Antibody variants against a bacterial putative GTP cyclohydrolase 1 type 2

This site on a bacterial putative GTP cyclohydrolase 1 type 2 poses a mixed chemical problem. Leucines and alanines on its helices lie near loops and strands bearing aromatic rings and glutamates, so an antibody must cover nonpolar surface without leaving buried polar groups unpaired. Every structure and binding effect described here is computed rather than measured.

Target: MYKLVFFVPESHKELVKEAIFNAGAGQFDGYEFCSWETLGTGQFRPLSGSQPFIGESGKIEQVNEYRVETICTNDTIKAAVSALKLAHPYEEPAYQYWLVNQEDF

Starting antibody Fv: VH: QVQLVQSGAEVKKPGSSVKVSCKASGGIFEQYDYNWVRQAPGQGLEWMGGIVAIISRANYAQKFQGRVTITADKSTSTAYMELSSLRSEDTAVYYCARLLKRKRGSGEYLDVWGQGTTVTVSS VL: QSVLTQPPSASGTPGQRVTISCSGSSSNFGRYYINWYQQLPGTAPKLLIYDNNKRASGVPDRFSGSKSGTSASLAISGLQSEDEADYYCAAFDESLFAFVFGGGIKLTVL

A model of the two together, with the target as the first chain:
Amino acid sequence: MYKLVFFVPESHKELVKEAIFNAGAGQFDGYEFCSWETLGTGQFRPLSGSQPFIGESGKIEQVNEYRVETICTNDTIKAAVSALKLAHPYEEPAYQYWLVNQEDF
Amino acid sequence: QVQLVQSGAEVKKPGSSVKVSCKASGGIFEQYDYNWVRQAPGQGLEWMGGIVAIISRANYAQKFQGRVTITADKSTSTAYMELSSLRSEDTAVYYCARLLKRKRGSGEYLDVWGQGTTVTVSS
Amino acid sequence: QSVLTQPPSASGTPGQRVTISCSGSSSNFGRYYINWYQQLPGTAPKLLIYDNNKRASGVPDRFSGSKSGTSASLAISGLQSEDEADYYCAAFDESLFAFVFGGGIKLTVL
């Protein structure tokens, strides 16, 4: 089972969630469309030479965005990530996934 | 590279409907949002609505809610706009435009426009 | 009513610098990334400026954009006869999930 985390502007949060849920994310133990989210401040400094490049090189930028997390099975993680990339407003969305365990030892 | 090619001009009677097509070439069709903007003679640009192709979710300007339907067909890489209950004031050029994906910390903009489709509503 | 307001017209002579304005009346204006679109007579709109001040590919550097406070500006230096067109400011409003357009400015080159 995978944890899938991504970062998205409020304007696209619900449509990106819908895309990944339609691809099979967020299904667990008789529930579907399962996720958790929190509003936060994303930070970055753009570097020169990137195209198209936004902001000034060497200036720290801050944006309000949501951190959204959900779970995927091994069978759904690839489809969920593909749907995330298609629905996300950014060319290179920030996302990560990793294996998790929920079984008792 | 990326092109939006629209269907040809149409002449319609009041009370009928029109469906304009917008065929996209270049890139992955469902990766983009497709927007419809009209321009009546001598008037400015007016946003009508758009569609998020990956989930087939359309959003409409309040003025057109209930009369406009925007759809997308990924098998033909084509977006459609249908306007019903046509009136003479619906005479306009109708444009489709593509929303370009952005880098983080940037806004959205319409980078590719179709050539426009003239719709004339006359009695 | 209109989120973005533009004067209806402007004029200049060849070689001049002209500034075309766009003002916002909403609290959302500060969060807008302003686009500028040029529409030559009888043609589709064309993107000139995005993200307030970045030129689209193929746009001459005599076109420049800026944004300050509740207003945005498109400056055209070395004005040419082919610059006679309608100019629209626009933005995607995230709260409305919609594009908003200014009313447009008709630029006449004398």

HC and LC mark the antibody's heavy and light chains, and residues without either label belong to the target. Numbering runs sequentially along each chain. Each candidate is made from and compared with the reference, the best design so far.

(1) HC Arg102Trp alters a CDR-H3 residue that lies against Pro89 and Tyr90 and forms backbone-to-backbone hydrogen bonds with Pro89 and Glu91. The candidate is predicted to bind far more weakly than the starting design. No reliable bound structure emerges; the rigid indole may be too bulky where the two backbones meet.

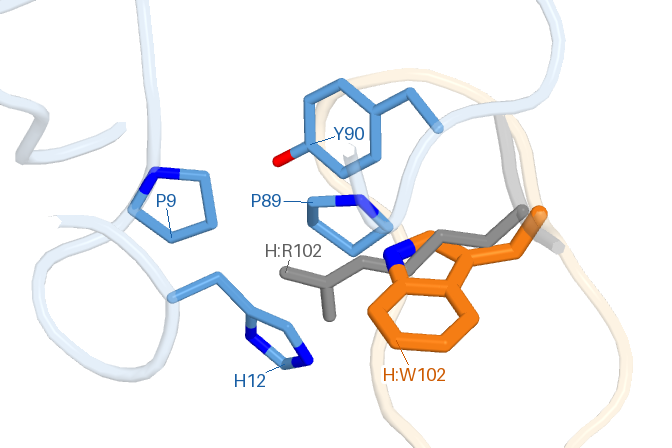
HC Arg102Trp near target Pro89 and Tyr90, with the old side chain gray, the new one orange and target residues blue. Throughout, dashed lines are the polar contacts of just the one model drawn; the description keeps to bonds found in a majority of the models.

(2) HC Lys101Met replaces the neighboring lysine, which hydrogen-bonds to the backbone of Leu86 and His88 and rests on Tyr90 and Glu91. Predicted affinity decreases sharply, and the binding geometry becomes uncertain. Methionine has a similar shape but lacks the ammonium group, which probably serves backbone carbonyls at the end of a target helix.

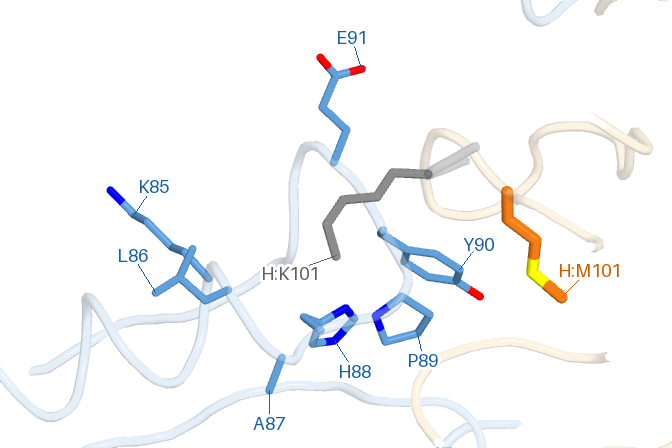
HC Lys101Met beside target Leu86, His88, Tyr90 and Glu91.

(3) HC Arg102Ile puts a branched hydrocarbon in place of the arginine lying on Pro89 and Tyr90. This candidate is predicted to bind more tightly and becomes the reference. Isoleucine keeps the backbone hydrogen bonds and the Tyr90 contact, though it no longer packs against Pro89. Its beta branching may favor the extended conformation that backbone pairing needs.

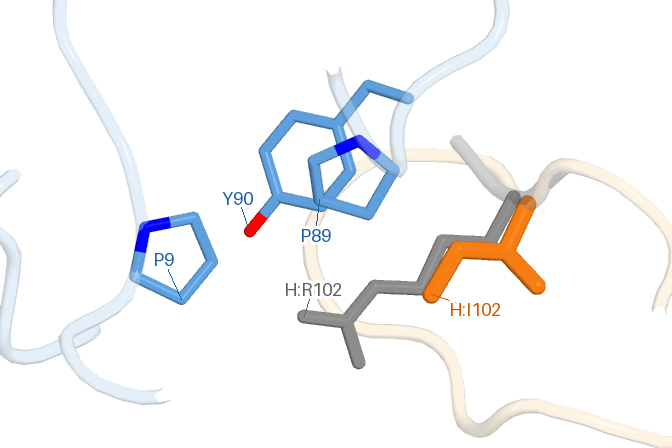
HC Arg102Ile beside target Pro9, Pro89 and Tyr90.

(4) LC Phe97Asp exchanges a CDR-L3 ring that covers Ser11, His12 and Leu15 for a carboxylate. The mutation is predicted to be deleterious. Aspartate makes no lasting target contact, presumably being too short and polar to cover the leucine.

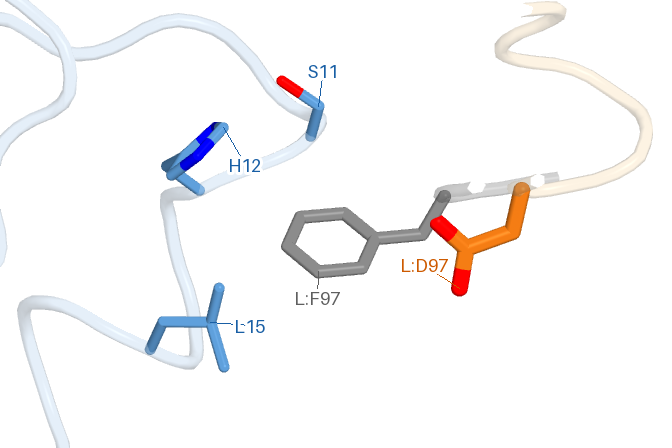
LC Phe97Asp beside target Ser11, His12 and Leu15.

(5) LC Phe92Ser/Glu94Tyr changes two CDR-L3 residues: the phenylalanine has no persistent target contact, while the glutamate touches Ser11. Predicted affinity decreases. The new tyrosine reaches Ser11 and His12, and the new serine stays off the target. HC Ile102 gains packing against Pro89 and HC Glu108 against His12, but LC Phe97 loses Leu15. That nonpolar contact may outweigh the gains, although neither mutation can be blamed individually.

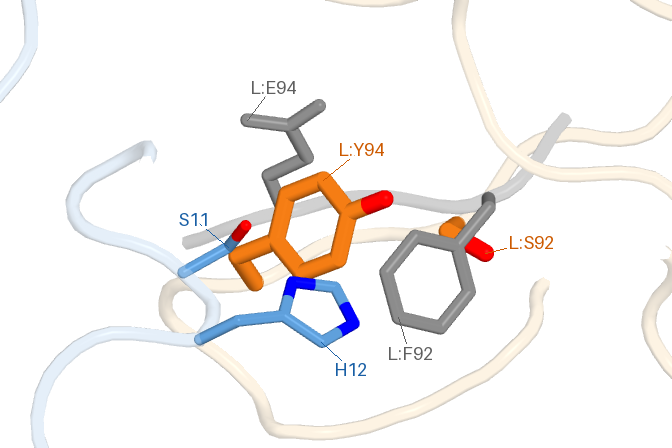
LC Phe92Ser/Glu94Tyr with target Ser11 and His12.

(6) LC Asp51Glu lengthens a CDR-L2 side chain that only grazes Phe53. The candidate is predicted to bind much more weakly, and its placement on the target is unreliable. So faint an original contact does not explain so large an effect.

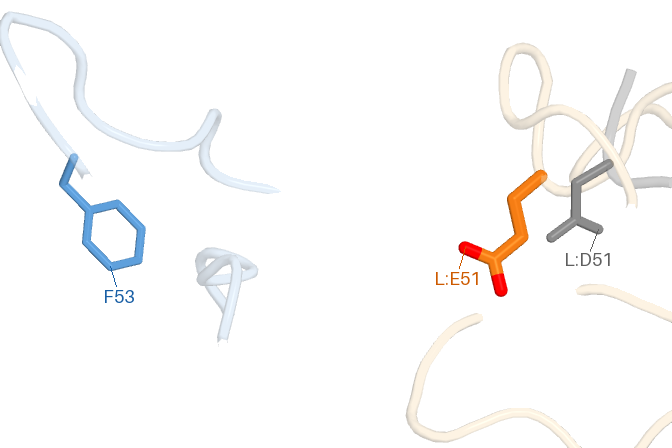
LC Asp51Glu beside target Phe53.

(7) LC Phe97His substitutes a smaller, more polar ring for the one over Ser11, His12 and Leu15. Weaker binding is predicted. Histidine merely brushes Ser11 and Leu15. Together with the aspartate result, this suggests that the patch needs a broad hydrophobic face, which aromaticity alone does not supply.

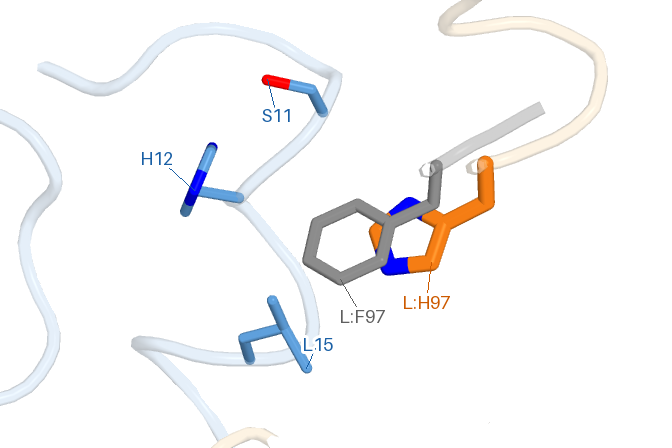
LC Phe97His beside target Ser11, His12 and Leu15.

(8) LC Tyr33Ala removes a CDR-L1 ring in marginal contact with Ile54. The mutation is predicted to be strongly deleterious, leaving no dependable model of the complex. Direct contact hardly accounts for this, so the tyrosine may instead support the antibody's neighboring loops.

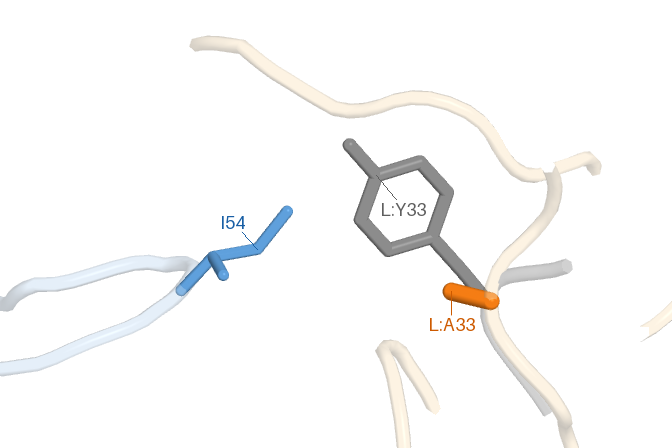
LC Tyr33Ala, overlaid on the reference pose, near target Ile54.

(9) HC Gln31Ala/Leu100Pro alters a CDR-H1 glutamine resting on Leu86 and a CDR-H3 leucine with no stable target contact. Predicted affinity increases, and both mutations pass into the reference. Alanine only skims Leu86 and proline stays off the target, but HC Lys103 gains a salt bridge to Glu91, HC Arg57 meets Leu15, and LC Asp51 settles against Phe53. Proline may restrain CDR-H3 in a useful shape, though its effect cannot be separated from the alanine's.

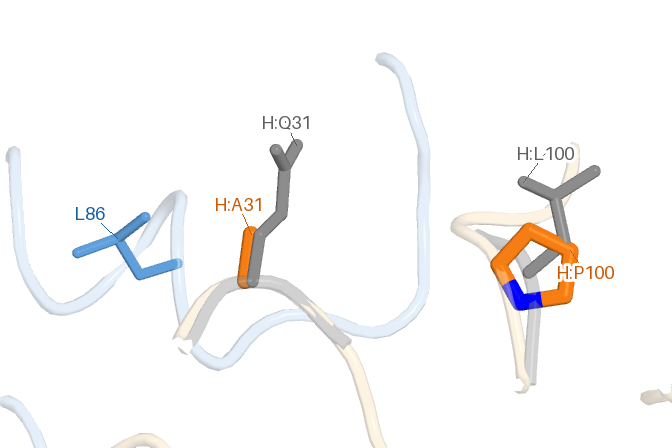
HC Gln31Ala/Leu100Pro with target Leu86.

(10) HC Ile55Val trims a CDR-H2 residue lying across Leu15, Glu18 and Ala19. The change is predicted to be neutral, so the reference keeps isoleucine. Valine holds Glu18 and Ala19 but gives up Leu15. Elsewhere, HC Ser106 and LC Asp51 leave Phe53, and LC Lys54 loses a hydrogen bond to the Pro52 backbone. These contacts apparently contribute little.

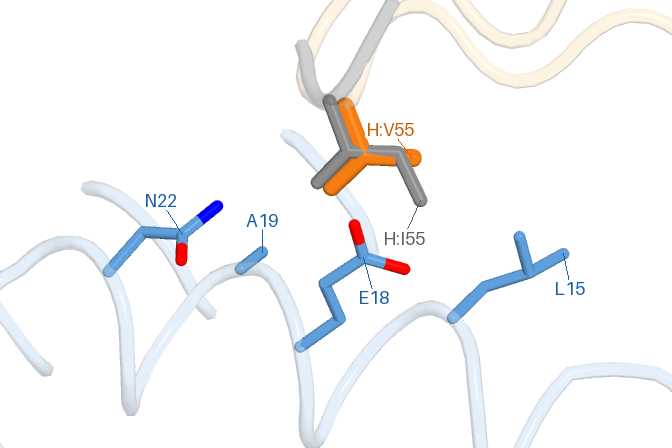
HC Ile55Val beside target Leu15, Glu18, Ala19 and Asn22.

(11) HC Ile102Asn places an amide where isoleucine contacts Tyr90 and pairs with the target backbone. The candidate is predicted to bind more weakly. The hydrogen bonds to Pro89 and Glu91 survive, but the Tyr90 contact disappears, as does that of HC Ser106 with Phe53. Backbone pairing seems to work best here alongside a compact nonpolar side chain.

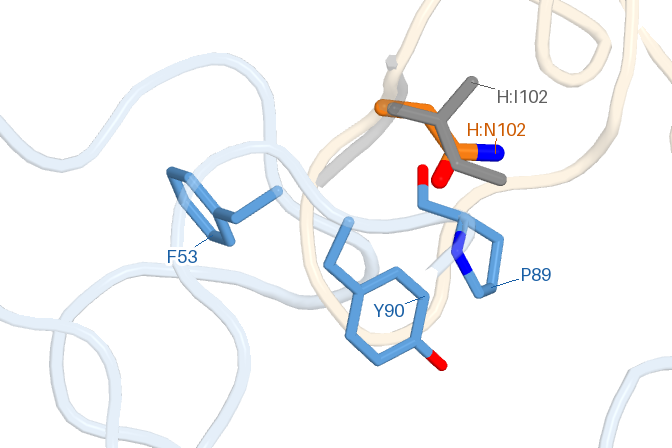
HC Ile102Asn beside target Phe53, Pro89 and Tyr90.

(12) HC Leu99Pro replaces a leucine that makes no sustained target contact, immediately before HC Pro100. The mutation is predicted to be beneficial and is carried into the reference. The new proline also stays off the target, yet HC Ala31 now rests on Leu86 and HC Glu108 hydrogen-bonds to His12. Meanwhile HC Arg57 releases Leu15, and HC Ser106 and LC Asp51 release Phe53. The benefit is probably indirect, with consecutive prolines limiting the loop's flexibility.

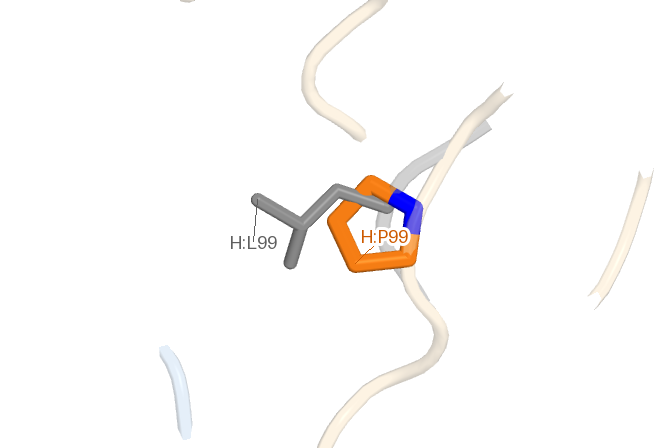
HC Leu99Pro, with no target residue near enough to be drawn.

(13) HC Lys101Trp puts an indole in place of the lysine bonded to the Leu86 and His88 backbone. Predicted affinity decreases steeply, and no trustworthy pose results. Tryptophan can donate a hydrogen bond, but probably cannot present it as a slender, charged lysine does.

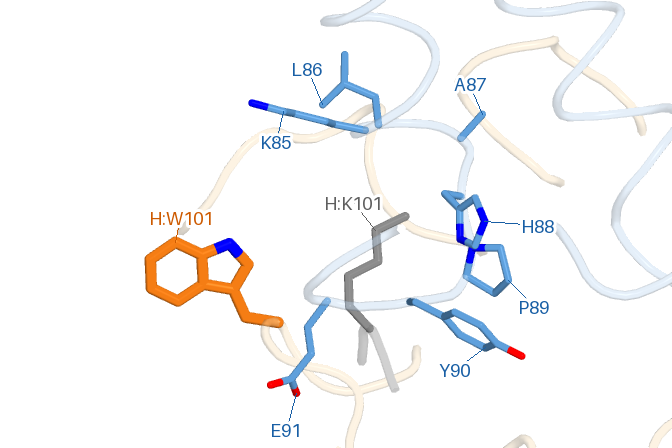
HC Lys101Trp, overlaid on the reference pose, near target Leu86, His88 and Tyr90.

(14) HC Lys101Ile/Arg104Asp changes that same lysine and an arginine that lies against Phe44 and Tyr90 while forming a salt bridge with Glu65. The candidate is predicted to bind far more weakly, with no well-defined complex. Isoleucine's side chain cannot hydrogen-bond, and aspartate may repel Glu65, but their shares of the loss are unknown.

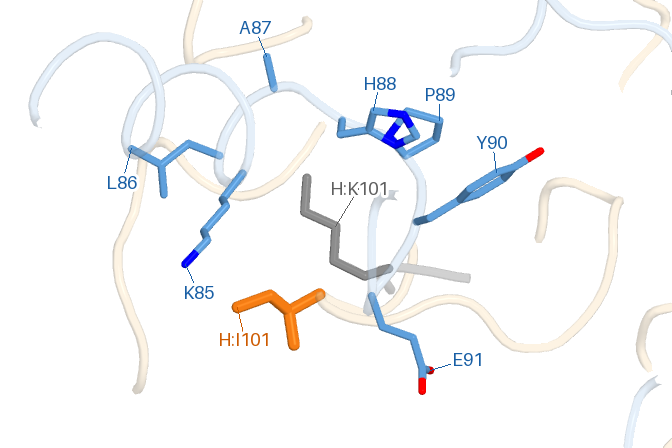
HC Lys101Ile, overlaid on the reference pose, near target Leu86, His88 and Glu91.

(15) HC Lys101Tyr offers a phenol to the backbone groups of Leu86 and His88 that lysine engages. This is predicted to be highly deleterious, and the bound arrangement is unresolved. A neutral hydroxyl on a rigid ring appears to be a poor substitute for a positive charge on a flexible chain.

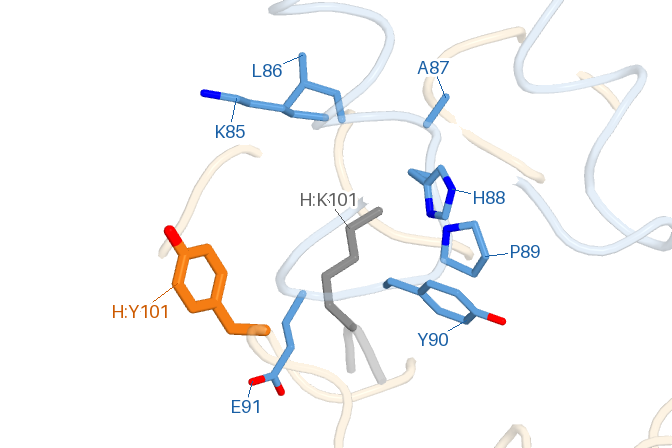
HC Lys101Tyr, overlaid on the reference pose, near target Leu86, His88 and Tyr90.

(16) HC Tyr109Arg introduces charge at a CDR-H3 position without a regular target partner. Predicted affinity is essentially unchanged, and the reference stands. Arginine finds no partner either, which likely explains the tolerance.

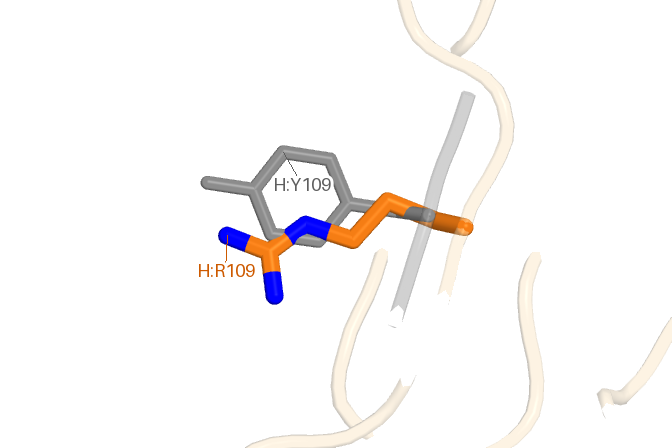
HC Tyr109Arg, with no target residue close enough to show.

(17) HC Ile55Phe enlarges the side chain spanning Leu15, Glu18 and Ala19. Predicted affinity decreases. Phenylalanine touches the same residues, but neighboring HC Ile54 loses Ala19. Since valine is tolerated, the likely trouble is excess bulk nudging CDR-H2 away from the helix.

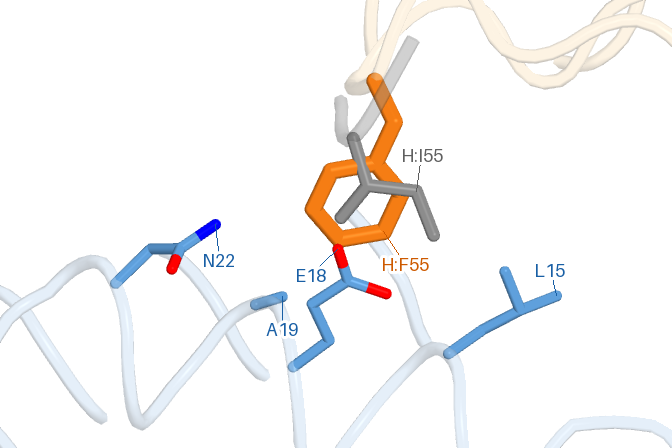
HC Ile55Phe beside target Leu15, Glu18, Ala19 and Asn22.

(18) LC Glu94Ser shortens and neutralizes the residue touching Ser11. The mutation is predicted to be neutral and is not retained. Serine scarcely reaches Ser11, suggesting that neither this contact nor the charge matters much.

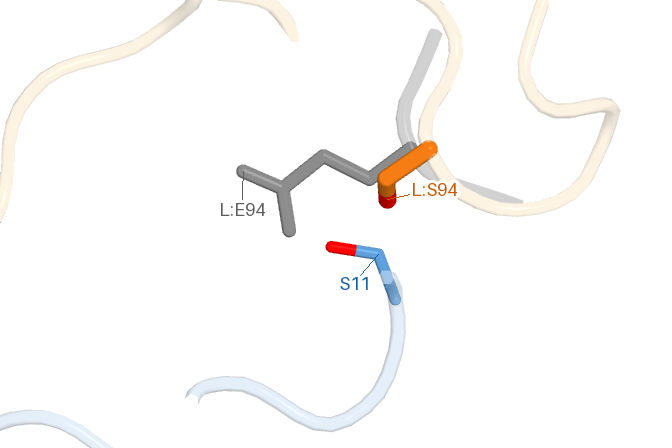
LC Glu94Ser beside target Ser11.

The best design overall is candidate 12, which carries HC Gln31Ala/Leu99Pro/Leu100Pro/Arg102Ile with an unchanged light chain. It is predicted to bind far more tightly than the starting design, and its interface is modelled with confidence.

Final sequence: VH: QVQLVQSGAEVKKPGSSVKVSCKASGGIFEAYDYNWVRQAPGQGLEWMGGIVAIISRANYAQKFQGRVTITADKSTSTAYMELSSLRSEDTAVYYCARPPKIKRGSGEYLDVWGQGTTVTVSS VL: QSVLTQPPSASGTPGQRVTISCSGSSSNFGRYYINWYQQLPGTAPKLLIYDNNKRASGVPDRFSGSKSGTSASLAISGLQSEDEADYYCAAFDESLFAFVFGGGIKLTVL

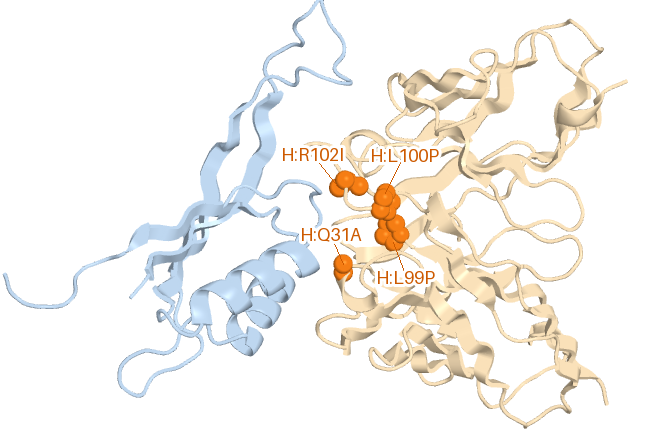
The whole final complex, with the target pale blue, the antibody pale orange and side chains that differ from the start as orange spheres.

The predictions favor an interface centered on CDR-H3 and the target stretch from Leu86 to Glu91. HC position 101 wants lysine to hydrogen-bond to the target backbone, and HC position 102 wants a compact hydrophobe such as isoleucine against Tyr90. Proline is favored at HC position 99, as is HC Pro100 in combination with HC Ala31. Salt bridges join HC Arg57 to Glu18, HC Lys103 to Glu91 and HC Arg104 to Glu65, although none is tested alone.

Around Leu15, the predictions favor well-fitted nonpolar side chains: phenylalanine at LC position 97 and isoleucine or valine at HC position 55. They argue against large rings at HC positions 55 and 102, uncharged replacements for HC Lys101, and polar replacements for HC Ile102 or LC Phe97. They also favor keeping LC Tyr33 and LC Asp51, however little these residues touch the target.